Engineer: The target is the ATP-dependent Clp protease adaptor protein ClpS from Synechocystis: MATEVLNKPSNSTIRKHAPRYRVLLHNDDFNSMEHVVQTLIQTVAGMTQPQAVDIMMEAHVNGMSLVITCELEHAEFYCETLRSHGLSSTIEPDE

The starting nanobody, numbered sequentially along its chain, is: QVKLQESGGGLVQPGESLTLSCAVSVRIEDLAYLGWYRQAPGKQREMVASITESGKELYLDSVKGRFTVSRDNTKNTVKLQMNSLKPEDTAIYYCNALQIEDYTSNEYWGQGTQVTVSS

Folding the sequences together gives this model.
Amino acid sequence: MATEVLNKPSNSTIRKHAPRYRVLLHNDDFNSMEHVVQTLIQTVAGMTQPQAVDIMMEAHVNGMSLVITCELEHAEFYCETLRSHGLSSTIEPDE
Amino acid sequence: QVKLQESGGGLVQPGESLTLSCAVSVRIEDLAYLGWYRQAPGKQREMVASITESGKELYLDSVKGRFTVSRDNTKNTVKLQMNSLKPEDTAIYYCNALQIEDYTSNEYWGQGTQVTVSS
Repeated sequence: MATEVLNKPSNSTIRKHAPRYRVLLHNDDFNSMEHVVQTLIQTVAGMTQPQAVDIMMEAHVNGMSLVITCELEHAEFYCETLRSHGLSSTIEPDE
Repeated sequence: QVKLQESGGGLVQPGESLTLSCAVSVRIEDLAYLGWYRQAPGKQREMVASITESGKELYLDSVKGRFTVSRDNTKNTVKLQMNSLKPEDTAIYYCNALQIEDYTSNEYWGQGTQVTVSS
């Protein structure tokens, strides 16, 4: 006798609920600014020089900077690739 | 080559203001960033404020709200407005720039200007 209507308001935006991770760049005193910028551009798809400069400078000033937020497999790839070029990088959950 | 020339340093009392200016010998819109470092006696040089080619402004935590970096592309200058000065702001202030060209980069420094804050 109960009528159950599934006309829920527009919460039809059920998302792909994949866990996201932040890829971080940490400051270091050993790499030239040019090397950091070029490595970011070469590693991260779509990275532009103005973006890479901003990321590099934020890490320099604040000790670390967010490079990109993505799914775990991509975050691990980016982090490993940045580290393979001598940069200091980590990942952490995007809670 | 990029040449940087600072001006505007001096002796002031706590709470007063100074404006540092840096004249740049190339178009400043062609530089990856411009900024200001300082070095107090016996301390390491530290970044104070910078502005990137995207217009992002970055500040040392201890100067946020007191210092403002700006650039004037027409006059080819970068400025540091320093308000509410404190004795711990006493240092030599250096203008600094990064130029990135294909496959190379160069970092440039001015000669420095002394800022002294005393009571």

Analyst: All the structures and binding effects here are predicted by computation, not measured.

Engineer: What do Ser54His and Lys56Arg do in the binder's CDR2?

Analyst: The pair scores far below the starting design and is dropped. Ser54 hydrogen-bonds to target Asp54, while Lys56 rests against that aspartate and forms a salt bridge with target Glu58. The variant has no reliable predicted pose. Arginine keeps the charge, so histidine's bulk may be the problem, but the two effects aren't separated.

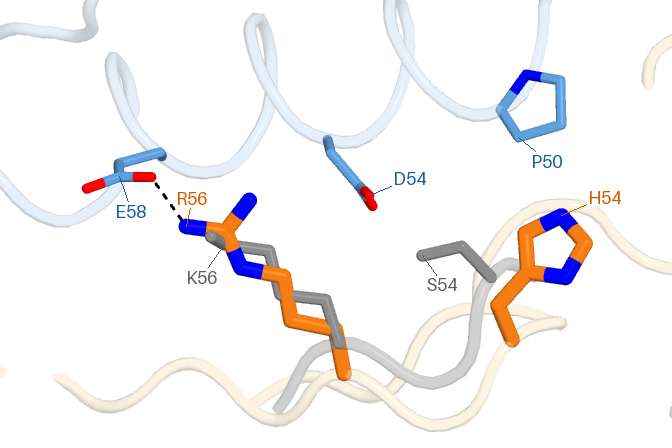
Ser54His and Lys56Arg, with old side chains in gray, new ones in orange, and target Pro50, Asp54 and Glu58 in blue. These views use one predicted model apiece and draw its polar contacts as dashes; the text follows the consensus of the predictions, so the two can differ.

Engineer: What about Thr104Ser and Ser105Gly in CDR3?

Analyst: This outperforms the start in silico and becomes the best design so far. Thr104 has no consistent contact, and Ser105 lies against target Glu34. Their replacements both merely graze that glutamate, so the contacts don't explain the gain.

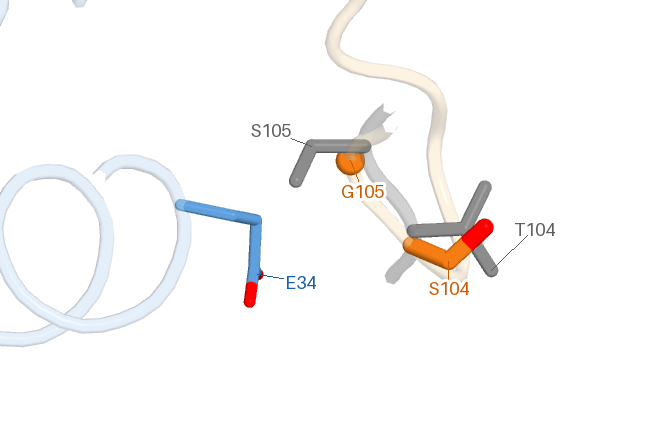
Thr104Ser and Ser105Gly beside target Glu34.

Engineer: On that background, how do Ala32Leu in CDR1 and Leu58Ile in CDR2 fare?

Analyst: They score far below it and aren't kept. Position 32 still meets target Val53, and position 58 still covers target Met57, Glu58 and Val61. Binder Met47 gains target Met57, and binder Tyr59 gains a backbone hydrogen bond to target Asn62, but binder Ile100 leaves target Val37 and Gln49 for Glu34. The nanobody may sit differently, at CDR3's expense.

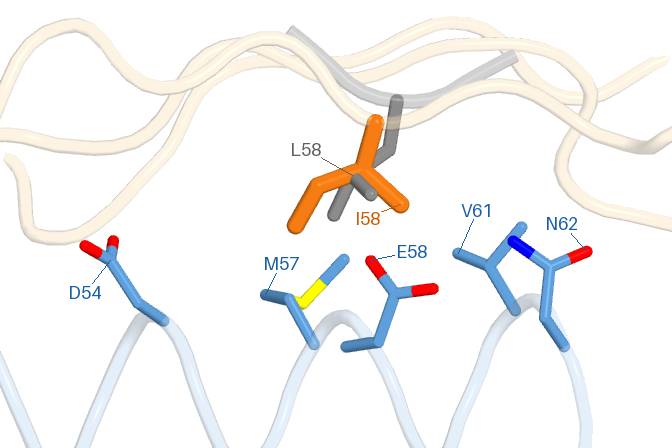
Leu58Ile among target Met57, Glu58, Val61 and Asn62.

Engineer: What happens with Glu53Arg alone?

Analyst: It underperforms the best design so far by a wide margin in silico. In CDR2, Glu53 hydrogen-bonds to target Gln49 and leans on target Pro50. With arginine, the complex can't be modelled with confidence. The longer, oppositely charged side chain probably suits this spot poorly, and glutamate stays.

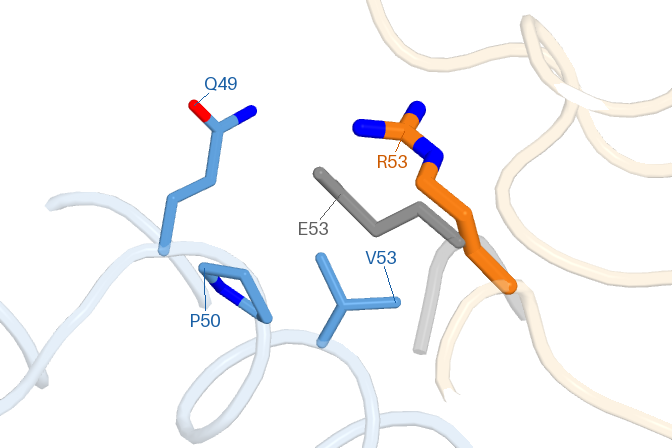
Glu53Arg with target Gln49, Pro50 and Val53.

Engineer: And Tyr59His in CDR2 with Leu98Gln in CDR3?

Analyst: That step scores far below the best design so far and is discarded. Tyr59 brushes target Val61, whereas histidine holds no lasting contact. Gln98 lies against target Met33 as leucine does. A polar amide may be a poorer partner for methionine, though either mutation could be responsible.

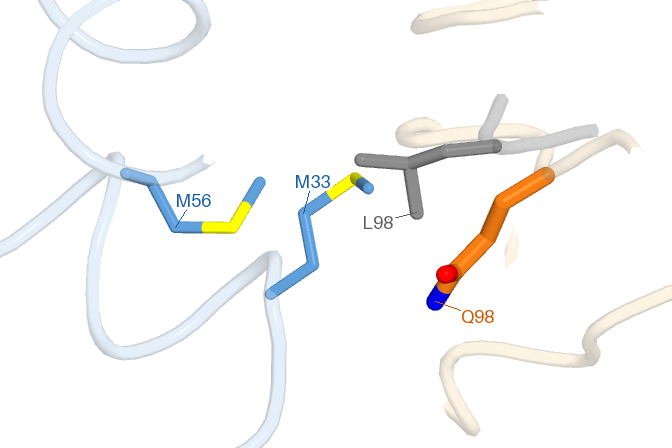
Leu98Gln near target Met33 and Met56.

Engineer: Suppose Ala32Leu comes with Tyr59Ile.

Analyst: The variant underperforms heavily in silico, so neither is retained. Ala32 sits against target Val53 and Tyr59 skims target Val61, but the new residues can't be placed reliably. Both steps containing Leu32 lose badly, which hints at limited room there without isolating the cause.

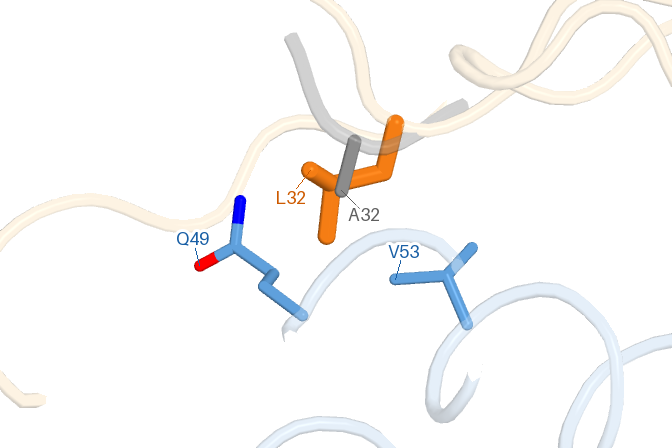
Ala32Leu with target Gln49 and Val53.

Engineer: How does Glu53Ile with Leu58Ile compare?

Analyst: It scores far below the best design so far and is set aside. No dependable pose shows whether Ile58 keeps leucine's contacts around target Met57. Isoleucine at 53 cannot make a side-chain hydrogen bond to target Gln49, which is one plausible cost.

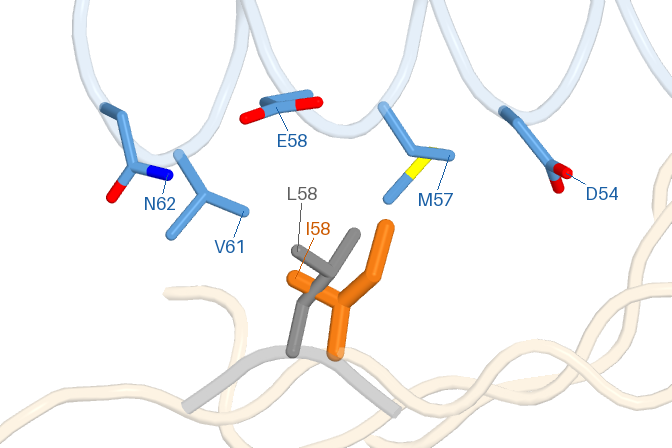
Leu58Ile alongside target Asp54, Met57, Glu58 and Val61.

Engineer: What does Ser54Val do by itself?

Analyst: It underperforms sharply in silico, and serine stays. Valine replaces the hydroxyl suited to bonding with target Asp54 with a branched hydrocarbon, and the pose becomes uncertain. Together with the histidine variant, this suggests that the aspartate favors a small polar neighbor.

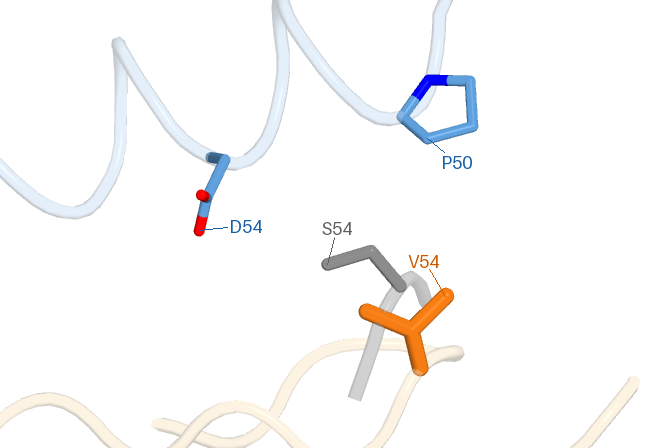
Ser54Val next to target Pro50 and Asp54.

Engineer: What about Ser50Arg and Leu58Ile, both in CDR2?

Analyst: They score far below the best design so far and aren't carried forward. Ser50 only just reaches target Met57, which binder Leu58 also contacts. Arginine might crowd that hydrophobic patch or bury a charge in it, but there is no trustworthy pose to confirm this.

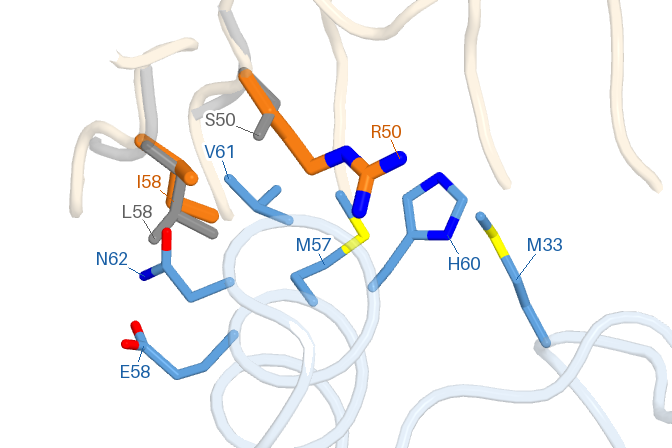
Ser50Arg and Leu58Ile laid onto the earlier design's pose, with target Met33, Met57, His60 and Val61.

Engineer: How does Gly105Pro fare in CDR3?

Analyst: It underperforms greatly in silico, so glycine remains. Proline actually makes fuller contact with target Glu34 than glycine does, so lost contact isn't the explanation. Its ring restricts the backbone and may disfavor the shape this loop needs.

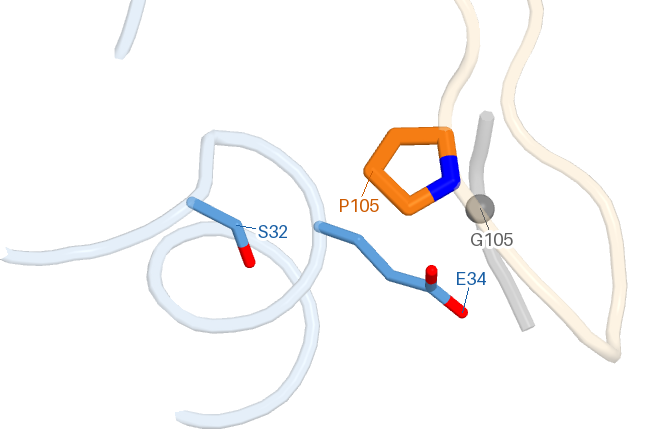
Gly105Pro with target Ser32 and Glu34.

Engineer: And Leu58Ile with Tyr59Val?

Analyst: This pair scores above the best design so far and takes its place. Ile58 keeps leucine's contacts with target Met57, Glu58 and Val61. Where Tyr59 only brushes target Val61, Val59 makes a backbone hydrogen bond to target Asn62. Binder Met47 gains target Met57 and His60, and binder Ser50 settles against that methionine, although binder Lys56 loses its salt bridge to target Glu58.

The two beta-branched residues may seat this strand better against the target helix. Neither earns the credit alone, but Ile58 is evidently tolerated here, so its earlier losses may owe more to its partners.

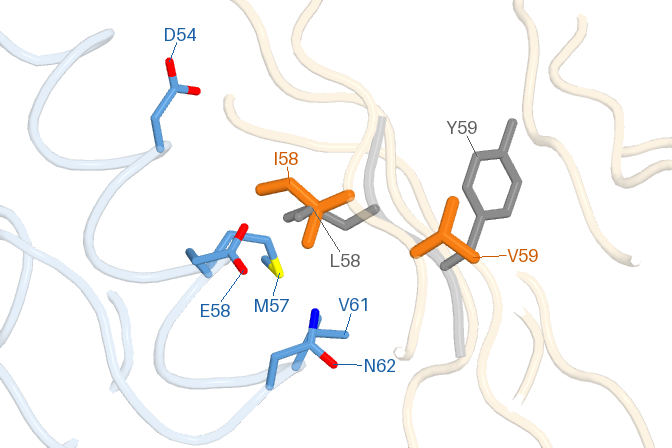
Leu58Ile and Tyr59Val with target Met57, Glu58, Val61 and Asn62.

Engineer: From there, what do Thr52Leu in CDR2 and Tyr103Thr in CDR3 do?

Analyst: They score below that design and are dropped. Thr52 nestles against target Val53 and Met57 and hydrogen-bonds to target Asp54. Leucine touches the aspartate and methionine but loses the bond and the valine contact. Thr103 gives up tyrosine's faint contact with target Glu34. The binder's Lys56 salt bridge returns, while its new Met47 and Ser50 contacts disappear. Losing the hydroxyl at 52 plausibly contributes.

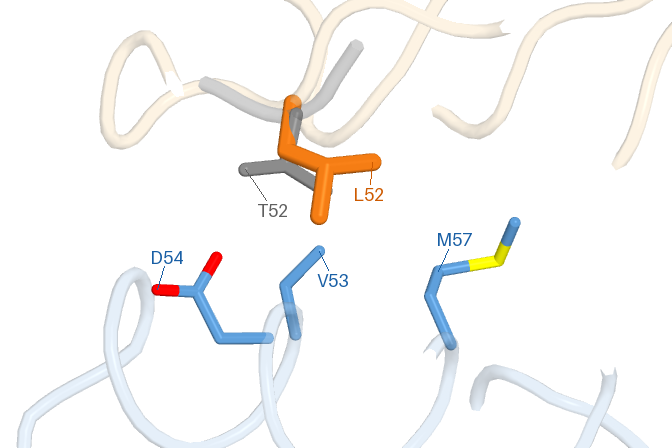
Thr52Leu among target Val53, Asp54 and Met57.

Engineer: What about Thr52Arg alone?

Analyst: It underperforms severely in silico, and threonine stays. Arginine could in principle pair with target Asp54, yet no convincing pose replaces threonine's hydrogen bond and packing. Since the leucine variant also loses, this position seems to need a compact side chain.

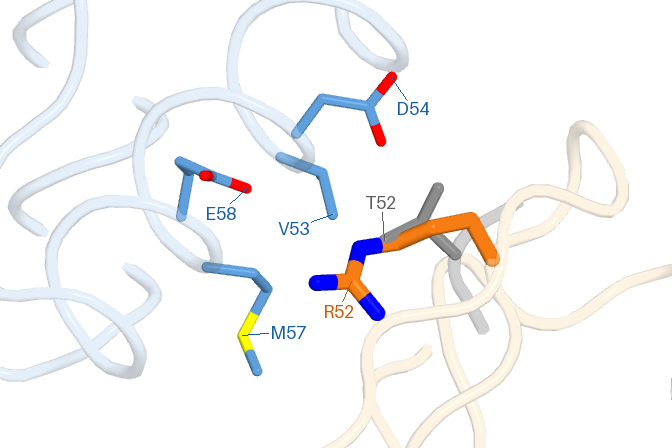
Thr52Arg with target Val53, Asp54, Met57 and Glu58.

Engineer: How do Glu53Ser and Leu98Val fare together?

Analyst: They score far below the best design so far, and neither is kept. Beforehand, Glu53 bonds to target Gln49 and lies against it and Pro50, while Leu98 by now only grazes target Met33. The variant's placement is uncertain. Serine may be too short to do glutamate's job, though valine could also contribute.

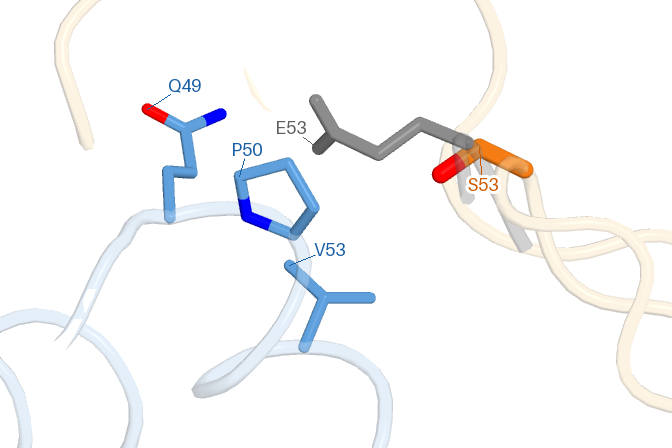
Glu53Ser near target Gln49, Pro50 and Val53.

Engineer: What happens with Leu98Arg?

Analyst: It outperforms the best design so far in silico and is carried forward. In place of leucine's glancing contact, arginine lies along target Met33 and forms a salt bridge with target Glu34. Binder Ile100 gains contact with that glutamate and a backbone hydrogen bond to target Gln49, and binder Asp102 gains a backbone bond to target Gln38. Binder Ser50 loses its packing against target Met57.

Arginine's hydrocarbon stem probably suits the methionine while its charged tip reaches the acid, a combination that leucine, glutamine and valine cannot offer.

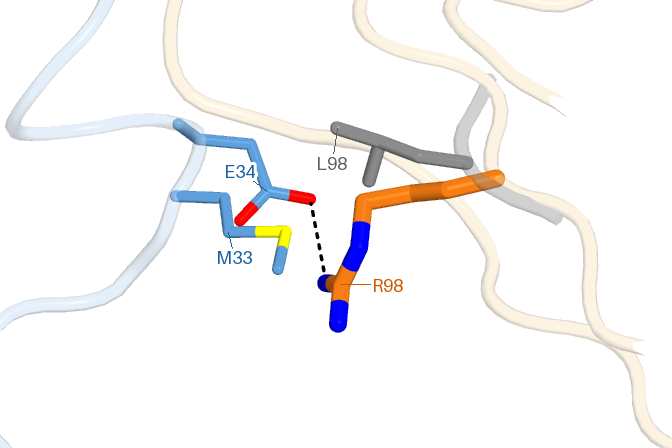
Leu98Arg beside target Met33 and Glu34.

Engineer: And Tyr33His in CDR1?

Analyst: It scores below the Arg98 design, so tyrosine stays. Tyr33 spans target Met33 and Met57, whereas histidine reaches only Met57. The larger aromatic ring appears better suited to bridging the two methionines.

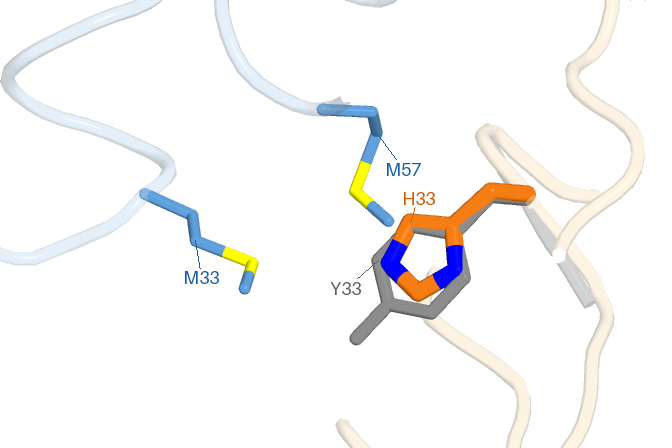
Tyr33His with target Met33 and Met57.

Engineer: What do Val59Tyr and Gly105Tyr do?

Analyst: They underperform by a large margin in silico and are discarded. Val59 has its backbone bond to target Asn62, and Gly105 lightly touches target Glu34. With both tyrosines, no reliable pose emerges. Earlier designs accommodate Tyr59, so bulk at 105 is a reasonable suspect, though this step doesn't isolate it.

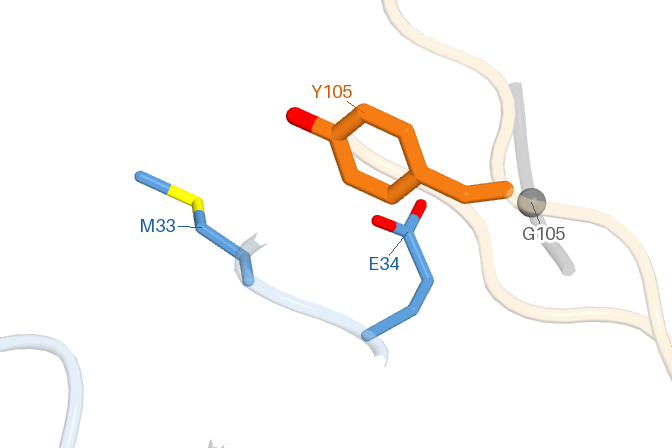
Gly105Tyr laid onto the earlier design's pose, with target Met33 and Glu34.

Engineer: Which design is best overall?

Analyst: The one carrying Leu58Ile, Tyr59Val, Leu98Arg, Thr104Ser and Ser105Gly. It scores far above the start, and its interface is predicted with confidence. Its sequence is: QVKLQESGGGLVQPGESLTLSCAVSVRIEDLAYLGWYRQAPGKQREMVASITESGKEIVLDSVKGRFTVSRDNTKNTVKLQMNSLKPEDTAIYYCNARQIEDYSGNEYWGQGTQVTVSS

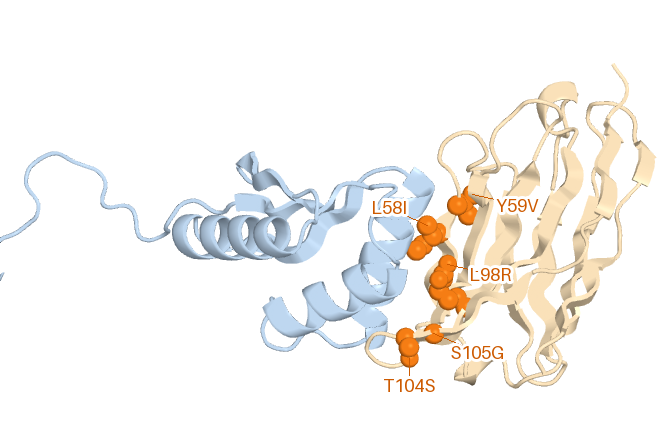
The whole final complex, with the target in pale blue, the binder in pale orange, and side chains that differ from the start as orange spheres.

Engineer: So what does this target want from a binder?

Analyst: The predictions favor hydrophobic cover for its helices. A large aromatic at binder position 33 spans target Met33 and Met57, while binder Met47 and Ile58 cover target Met57 and Val61. Ile58 is favored together with Val59, whose backbone bonds to target Asn62. The binder's framework Tyr37 adds a hydrogen bond to target His60.

In CDR2, they favor small hydroxyl-bearing residues, Thr52 and Ser54, facing target Asp54, and Glu53 facing target Gln49 and Pro50. In CDR3, they favor a long positive side chain at 98 for target Met33 and Glu34, with small residues at 104 and 105. In the final model, binder Ile100 also covers target Val37, and binder Tyr103 rests on target Gln38 and bonds to Gln42, though no step isolates their value.

They disfavor arginine at binder positions 52 and 53, valine at 54, histidine at 33 and proline at 105. Bulk at 32, 50 and 105 also looks unfavorable, on the weaker evidence of paired mutations. Positive charge is expected to help only where the side chain has both room to fit and an acidic partner within reach.